The target surface that this binder covers is mostly helical, mixing aromatic rings and alanines with polar and positively charged side chains. It belongs to ribosomal RNA small subunit methyltransferase G from Cupriavidus pinatubonensis, and its partner is a 74-residue minibinder.

Target sequence: MGGQRHTMIDDAAQRRRLEAGLAEIGLALPPDRIDTLFAYLALLRKWNGVYNLTAIRHPDEMLTHHLLDSLAAVPALAEMARSSEVGGAARGRVLDVGSGGGMPGLPLAISCPDVSVLMVDIVQKKTAFLTQCRAQLGLSNAAAHWGPVERLEDPDKFAVITSRAFAELTDFVNLSGHLLAPHGRLIAMKGVYPQAELDRMEAAGLMAAWQVEEVRRLTVPGLDAERHLVLLSRK

Starting binder: ISEDLLQFFLIFMAQQLQHEGIDFDYDEEDLNDPDKLKSLASEAFSKLSPEQRQEFKESFFDDEEDYEEFLRLI

Backbone model:
Amino acid sequence: MGGQRHTMIDDAAQRRRLEAGLAEIGLALPPDRIDTLFAYLALLRKWNGVYNLTAIRHPDEMLTHHLLDSLAAVPALAEMARSSEVGGAARGRVLDVGSGGGMPGLPLAISCPDVSVLMVDIVQKKTAFLTQCRAQLGLSNAAAHWGPVERLEDPDKFAVITSRAFAELTDFVNLSGHLLAPHGRLIAMKGVYPQAELDRMEAAGLMAAWQVEEVRRLTVPGLDAERHLVLLSRK
Amino acid sequence: ISEDLLQFFLIFMAQQLQHEGIDFDYDEEDLNDPDKLKSLASEAFSKLSPEQRQEFKESFFDDEEDYEEFLRLI
């Protein structure tokens, strides 16, 4: 580890990159939310070396490939969660499937205190980490559930069900679709345009009940790679 | 054992108990109180089954000496 000066410069530089990335995304956050995002990144770094929460270990890549990658999706996730088309108890509720180290669930919960986020994962250590993040970051709008999503029951349902690197689209629909509220959206975060997965969805017969509303390309600040959101709804 | 690690252990054990339908409750405020954290970790551990204790041990402890030190702490 370098001296205090190197640590402070690295942290200040990373904060400036985070702030610049938020501006590029168009996600205006109060300073305390930005502080919380940075604290979350610190928790992820601290615990990832112990419990393999994510494969990415370099601090710059954790900022770009994890945090900014997730934050780029937050405006869409929040918009759909808040949609007046979703009624009743489900409005404002998001399920993050296979949340892992908390992405995109924790960035969403930190950025949007009015959105309720449940993060589900089958790996106990990951859900314990998410619960610790909730407690240490003071996120009353975030919760974690340890278990397989296909066995999760929630009579209120969710306005949005999202995933990042959880499963192919067919499996995502089949395992989580029972939790989607009327007029809700499944939103899958993908890298390249997922033509092969879309073709498999059609071949599996899912287009009889489901439709692809949009495949939206995202620009992730500081990341020179393709990113897409696949928006699915029931017909 | 740092307070953060003990907090992580308590959360993990509480999830084990909840998964098996065993009553164990704590307030989030308790996670930030060092004295309560220690007593809650001891209580949670006492409620674990032998199989759950083995699972906890295997999850976090590479050698027996470190595990014995944890047990003396709580």
């Amino acid at each position: 580890m370098g001296g205090q000066r190197h640590t402070m410069i690295d942290d200040a530089a990373q904060r400036r990159r985070l702030e610049a990335g938020l501006a590029e995304i168009g996600l205006a956050l109060p300073p305390d939310r930005i502080d919380t995002l940075f604290a979350y990144l610190a928790l992820l770094r601290k615990w990832n070396g112990v419990y393999n929460l994510t494969a990415i270990r370099h601090p710059d890549e954790m900022l770009t490939h994890h945090l900014l990658d997730s934050l780029a999706a937050v405006p869409a996730l929040a918009e759909m969660a808040r949609s007046s088309e979703v009624g009743g108890a489900a409005r404002g509720r998001v399920l993050d499937v296979g949340s892992g180290g908390g992405m995109p669930g924790l960035p969403l919960a930190i950025s949007c205190p009015d959105v309720s986020v449940l993060m589900v994962d089958i790996v106990q250590k990951k859900t314990a980490f998410l619960t610790q993040c909730r407690a240490q970051l003071g996120l009353s709008n975030a919760a974690a559930h340890w278990g397989p999503v296909e066995r999760l029951e929630d009579p209120d349902k969710f306005a949005v069900i999202t995933s990042r690197a959880f499963a192919e689209l067919t499996d995502f629909v089949n395992l989580s679709g029972h939790l989607l509220a009327p007029h809700g959206r499944l939103i899958a975060m993908k890298g390249v345009y997922p033509q092969a997965e879309l073709d498999r969805m059609e071949a599996a017969g899912l287009m009889a009940a489901w439709q692809v509303e949009e495949v939206r390309r995202l620009t992730v600040p500081g990341l020179d790679a393709e990113r897409h959101l696949v928006l699915l709804s029931r017909k | 054992i740092s307070e953060d690690l003990l907090q992580f252990f308590l959360i993990f054990m509480a999830q084990q108990l909840q998964h098996e339908g065993i009553d164990f409750d704590y307030d989030e405020e308790d996670l930030n109180d060092p004295d309560k954290l220690k007593s809650l970790a001891s209580e949670a551990f006492s409620k674990l089954s032998p199989e759950q204790r083995q699972e906890f041990k295997e999850s976090f402890f590479d050698d027996e000496e470190d595990y014995e030190e944890f047990l003396r702490l709580i």

The binder's first helix lies along the target from Gln124 to Gln136 and also reaches target Lys46, Trp47, Tyr51 and Trp146. Its second and fourth helices add further contacts. Every structure and every effect on binding described here is computed, not measured. Each step mutates the running best, initially the starting binder, and is compared with it.

Problem 1. What is the predicted effect of S59E on binding?

Solution. Positive. Ser59, in the binder's fourth helix, makes a backbone hydrogen bond to target Lys125. Glutamate lies against that lysine and forms a salt bridge, so charge pairing probably explains the gain. S59E is carried forward.

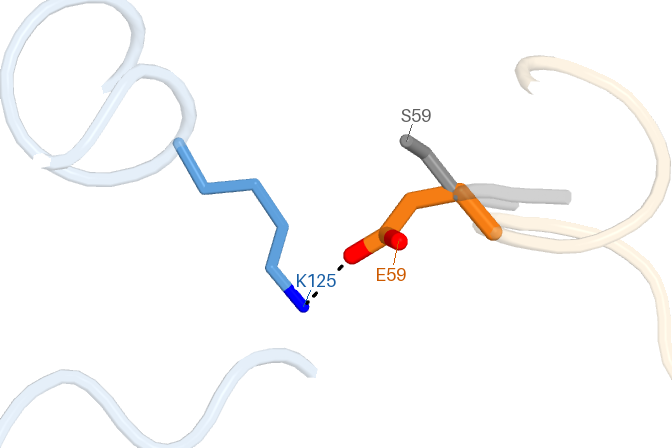
S59E beside target Lys125, with the old side chain in gray, the new one in orange and the target in blue. Here and below, any dashes link polar atoms that lie close in one sampled model; the text goes by what most predictions agree on, which may be fewer bonds.

Problem 2. If you tried Q16N, what outcome for binding would you anticipate?

Solution. Essentially no predicted change. Gln16, in the binder's first helix, rests against target Gln124, while the shorter asparagine hydrogen-bonds to it. The exchange appears even, and the running best keeps Gln16.

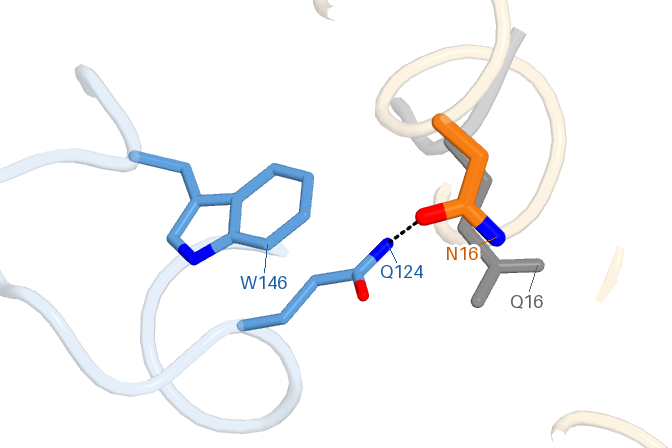
Q16N with target Gln124 and Trp146.

Problem 3. Is the I11Y variant likely to gain or lose affinity?

Solution. It is predicted to lose affinity. Either side chain on the first helix contacts target Ala128, Thr131 and Gln132. With tyrosine, however, binder Phe8 leaves target Gln132, binder Glu28 loses its salt bridge to target Arg134, and binder Gln15 rearranges its contacts. The larger ring may fit only by disturbing its neighbors.

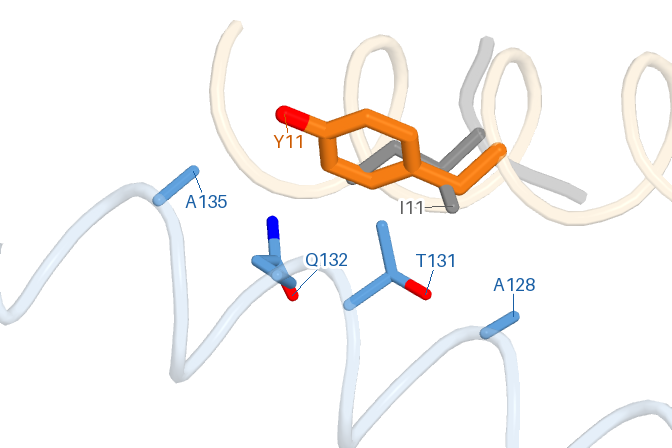
I11Y with target Ala128, Thr131, Gln132 and Ala135.

Problem 4. Assuming I11N were built, would it beat the running best at binding?

Solution. Probably not; it is predicted to fall far short. The variant cannot be placed reliably on the target, so its contacts are unknown. A small polar amide plausibly makes a poor substitute for isoleucine over the methyl groups of target Ala128 and Thr131.

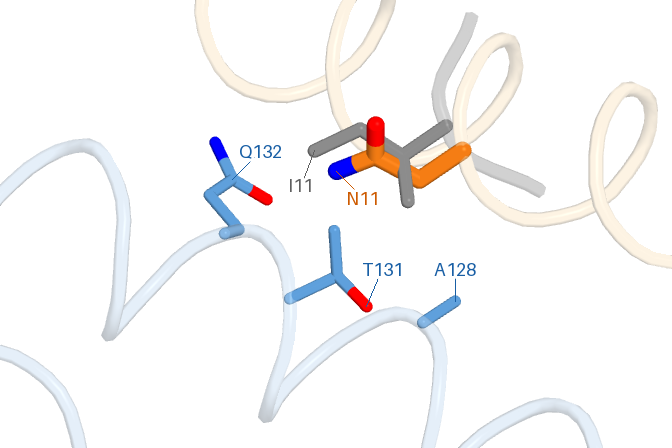
I11N with target Ala128, Thr131 and Gln132.

Problem 5. What is the computed effect of L5N/Q7N/Q15T on binding?

Solution. Strongly negative. In the running best, binder Leu5 touches target Trp47 and Tyr51, binder Gln7 hydrogen-bonds to target Gln132 and Gln136, and binder Gln15 to target Thr127. The variant has no dependable bound arrangement. Lost hydrophobic contact and shorter reach could both matter, but no single mutation can be blamed.

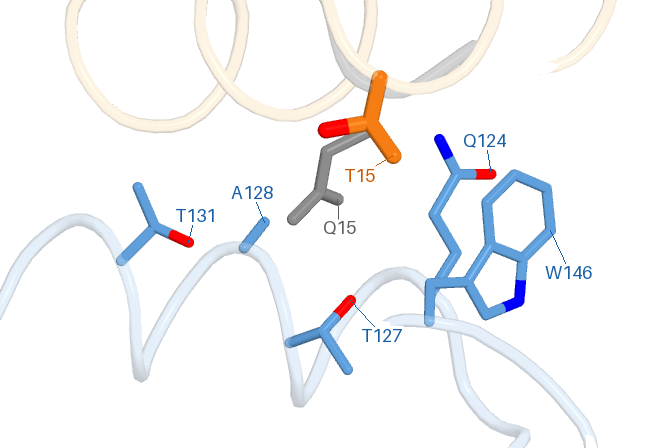
Q15T with target Gln124, Thr127, Ala128, Thr131 and Trp146.

Problem 6. What would you anticipate for binding if you tried E28D?

Solution. A predicted improvement. Like glutamate, aspartate on the second helix forms a salt bridge with target Arg134 and touches Ala135. Binder Leu31 and Asn32 now reach that alanine too, suggesting that the shorter acid lets the helix settle closer. E28D is carried forward.

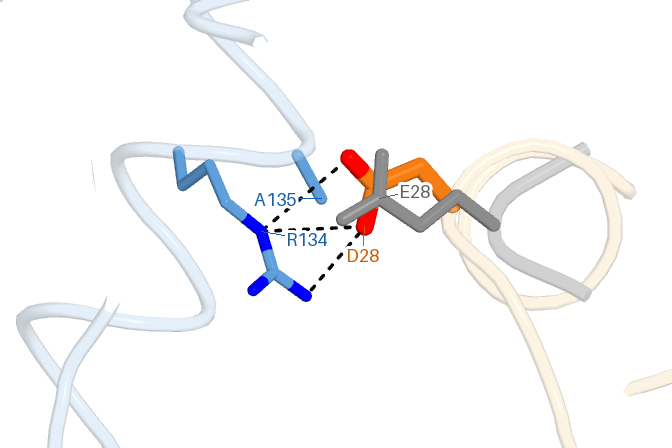
E28D with target Arg134 and Ala135.

Problem 7. Is N32L/Q52L/F60L likely to gain or lose affinity?

Solution. It is predicted to gain affinity. At binder position 32, a hydrogen bond to the backbone of target Ala135 gives way to packing against Ala135 and Gln136. Binder Leu60 keeps phenylalanine's contact with target Lys125 and adds packing and a backbone hydrogen bond with target Tyr51. Position 52 has no lasting target contact before or after. The new packing may explain the gain, though no mutation is tested alone. All three are carried forward.

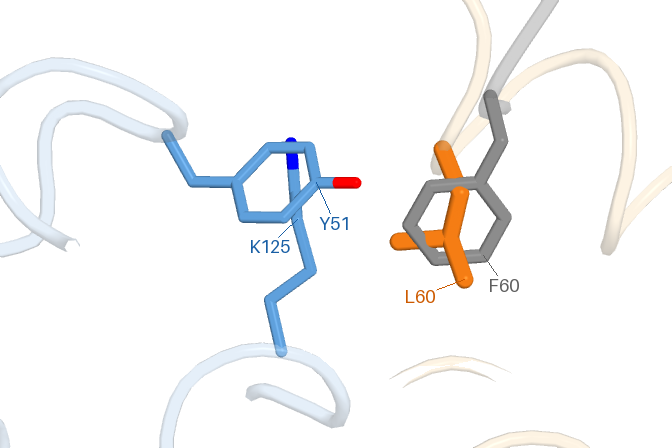
F60L with target Tyr51 and Lys125.

Problem 8. If F8L were built, would it bind better than the running best?

Solution. Probably not; it is expected to fall short. Phe8, on the binder's first helix, nestles among target Trp47, Tyr51, Lys125, Ala128, Phe129 and Gln132. Leucine reaches only Tyr51, so hydrophobicity alone seems insufficient for this aromatic pocket.

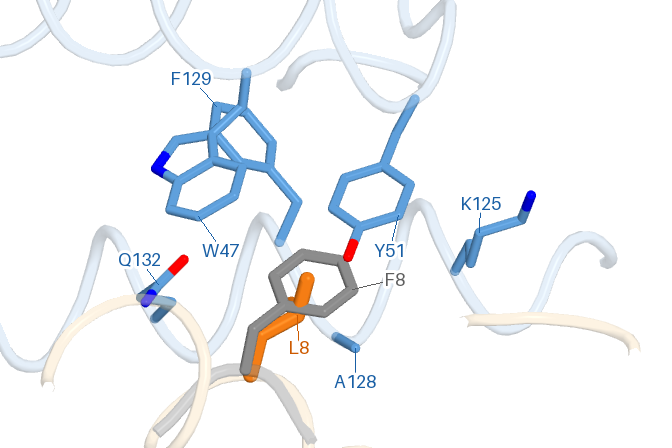
F8L with target Trp47, Tyr51, Lys125, Ala128, Phe129 and Gln132.

Problem 9. How is F8Y/I11V/D28L predicted to affect binding?

Solution. Negatively. Binder Tyr8 keeps the pocket contacts and adds a hydrogen bond to the backbone of target Lys125. However, binder Val11 no longer reaches target Gln132, and binder Leu28 touches target Arg134 without pairing with its charge. Any of the three mutations could contribute.

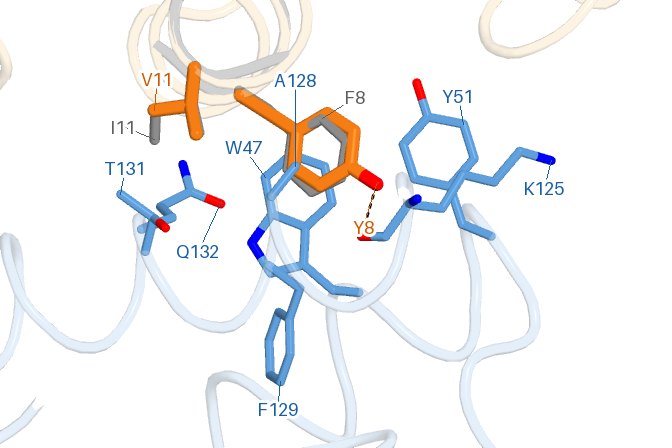
F8Y/I11V with target Trp47, Tyr51, Lys125, Ala128, Phe129, Thr131 and Gln132.

Problem 10. If you tried F12P, what would you expect for binding?

Solution. A large predicted decline. Binder Phe12 lies against target Gln124 and Lys125. Proline keeps the Gln124 contacts and trades Lys125 for Ala128, while binder Gln15 loses its packing against target Thr127 and Ala128. Proline lacks a backbone amide hydrogen and probably distorts the first helix.

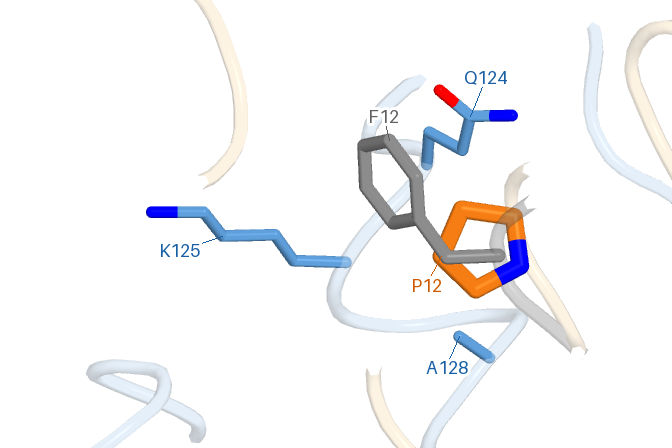
F12P with target Gln124, Lys125 and Ala128.

Problem 11. Would you assess Q7E/F8D/I11T as gaining or losing affinity?

Solution. It is predicted to lose a great deal. No trustworthy complex emerges, so new contacts cannot be read. The mutations alter the binder's hydrogen-bonding partner for target Gln132 and Gln136 and make two hydrophobic positions polar. Burying aspartate among aromatic rings is probably costly, but its share is not isolated.

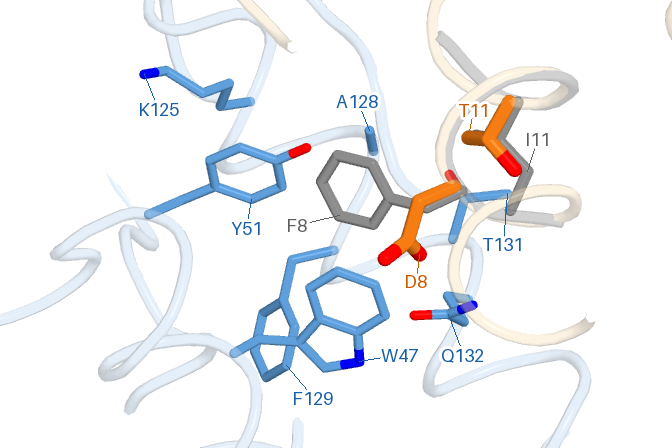
F8D/I11T laid onto the earlier design's pose, with target residues including Trp47, Tyr51, Ala128 and Phe129.

Problem 12. Assuming F8M were built, would it outbind the running best?

Solution. Probably not; its modelled binding is weaker. Methionine retains phenylalanine's contacts with target Trp47, Tyr51, Ala128 and Phe129 but misses Lys125 and Gln132. A flexible chain apparently fills the pocket less well than a flat ring.

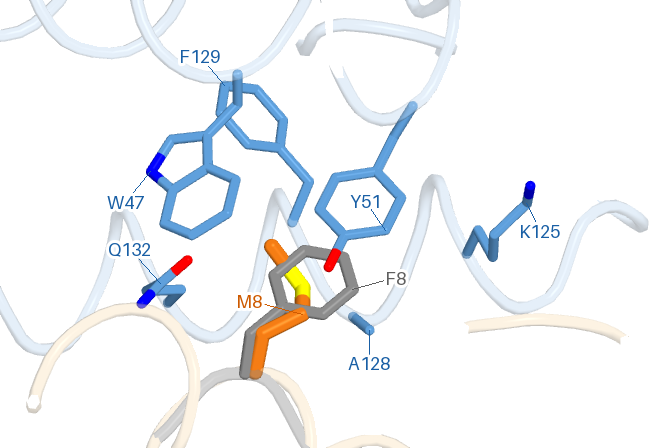
F8M with target Trp47, Tyr51, Lys125, Ala128, Phe129 and Gln132.

Problem 13. What is the predicted effect of F8W on binding?

Solution. Strongly negative. Tryptophan keeps all of phenylalanine's partners and adds a hydrogen bond to the backbone of target Lys125, so its own contacts do not explain the loss. Elsewhere, binder Leu60 parts from target Tyr51, and binder Gln15 loses its packing against target Thr127. The bulkier ring may wedge the surfaces apart.

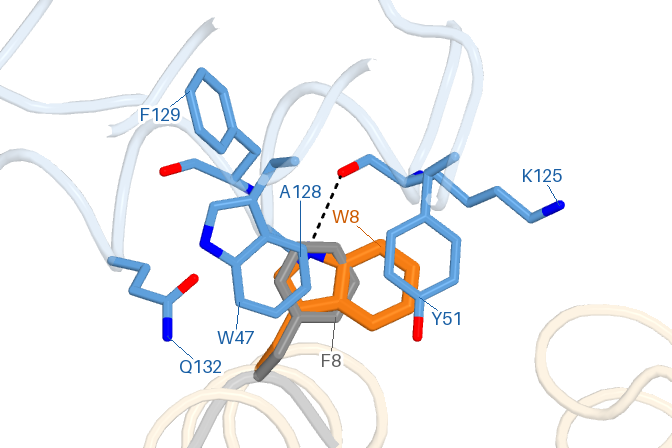
F8W with target Trp47, Tyr51, Lys125, Ala128, Phe129 and Gln132.

Problem 14. What outcome for binding would you anticipate from Q15S/H19I/L32N?

Solution. A steep predicted decline. Binder Gln15 hydrogen-bonds to both the side chain and backbone of target Thr127, whereas serine bonds only to target Gln124. Binder Ile19 preserves histidine's contact with target Trp146. Binder Asn32 gives up leucine's packing for its earlier hydrogen bond to target Ala135. Positions 15 and 32 are plausible causes, though their effects cannot be separated.

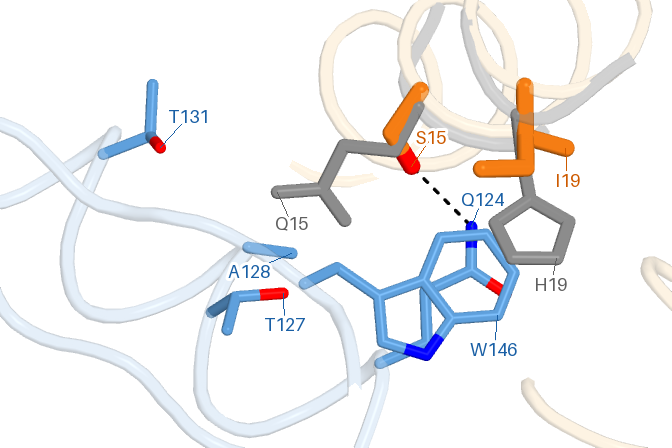
Q15S/H19I with target Gln124, Thr127, Ala128, Thr131 and Trp146.

Problem 15. Is L5F/D28N/L31E likely to gain or lose affinity?

Solution. It is expected to lose affinity. Binder Phe5 keeps leucine's contact with target Trp47 and adds target Val50. Binder Asn28 touches target Thr131 and only hydrogen-bonds to Arg134, whose salt bridge passes to binder Glu29. Binder Leu31 grazes target Ala135, but glutamate there finds no stable partner, and neighboring Leu32 loses its contacts. A loosened second helix may be responsible.

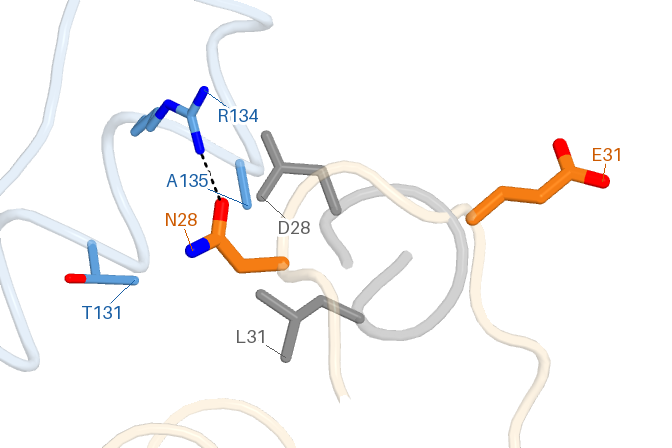
D28N/L31E with target Thr131, Arg134 and Ala135.

Problem 16. If D28P were built, would it beat the running best at binding?

Solution. Probably not; it is predicted to fall short. Proline touches target Arg134 but cannot form aspartate's salt bridge, and both it and binder Leu32 miss target Ala135. The lost charge is a likely cause, possibly compounded by strain in the helix.

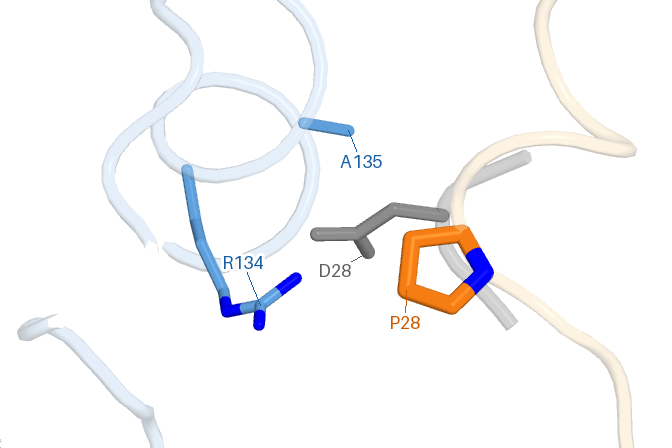
D28P with target Arg134 and Ala135.

Problem 17. What is the computed effect of L5F/F8V/D28N on binding?

Solution. Strongly negative. Binder Phe5 again adds target Val50, but binder Val8 retains only target Trp47 and Gln132 from the pocket. Binder Asn28 replaces the salt bridge to target Arg134 with a hydrogen bond. An underfilled pocket would agree with F8L and F8M, although valine is not tested alone.

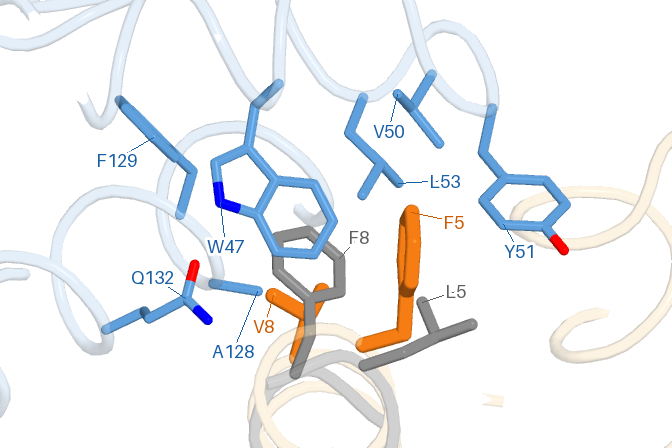
L5F/F8V with target Trp47, Val50, Tyr51, Leu53, Ala128, Phe129 and Gln132.

Problem 18. If you tried F12I, what outcome for binding would you anticipate?

Solution. A predicted decline. Isoleucine keeps phenylalanine's contacts with target Gln124 and Lys125 and adds Ala128, so the cost may be indirect. Binder Phe8 leaves target Gln132, while binder Gln15 gains a hydrogen bond to target Gln124 but loses its packing against Thr127 and its bond to that residue's backbone.

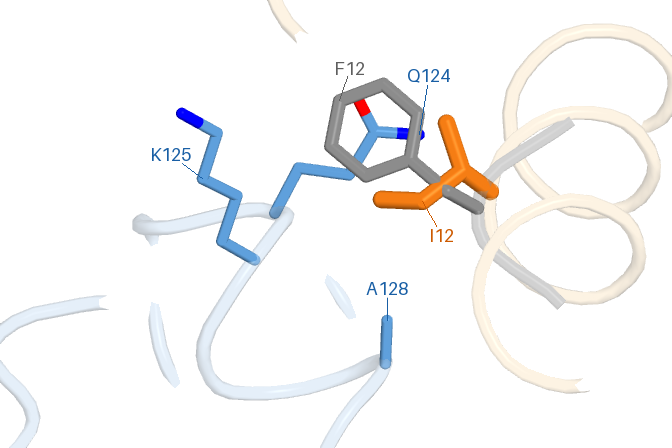
F12I with target Gln124, Lys125 and Ala128.

The best design overall comes from step 7 and carries E28D/N32L/Q52L/S59E/F60L. It is predicted to bind far better than the starting binder, and its interface is modelled with confidence.

Final binder: ISEDLLQFFLIFMAQQLQHEGIDFDYDDEDLLDPDKLKSLASEAFSKLSPELRQEFKEELFDDEEDYEEFLRLI

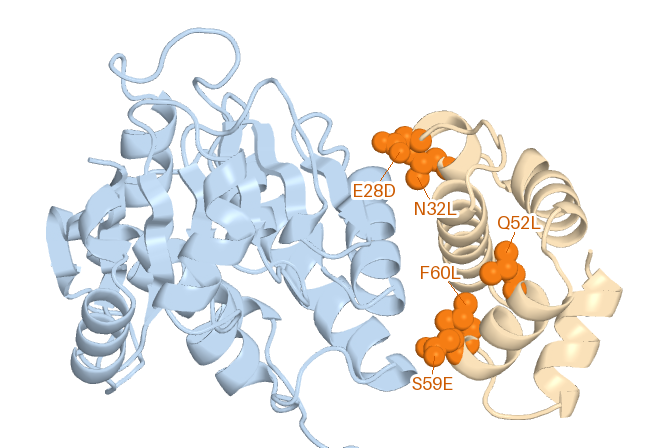
The final complex, with the target in pale blue, the binder in pale orange and side chains that differ from the start as orange spheres.

Against this target, the predictions favor a closely fitted hydrophobic face on the binder's first helix. Phe8 suits the pocket around target Trp47, Tyr51 and Phe129 better than leucine, methionine or tryptophan. Binder Ile11 supplies a medium-sized nonpolar side chain over target Ala128 and Thr131, and binder Phe12 a ring beside target Gln124 and Lys125.

Around that core, the favored design pairs acids with the target's positive charges: binder Asp4 with Lys46, Asp28 with Arg134, and Glu59 with Lys125. Single mutations support the last two choices, while Asp4 is untested. Binder Gln7 and Gln15 offer long hydrogen-bonding side chains, and binder Leu5, His19, Leu32 and Leu60 add packing, though these six are varied only in combinations.

The predictions disfavor polar or oversized residues in the core, proline at helical positions 12 and 28, and loss of the acid at position 28. They also suggest judging each new contact by what it costs the rest of the interface.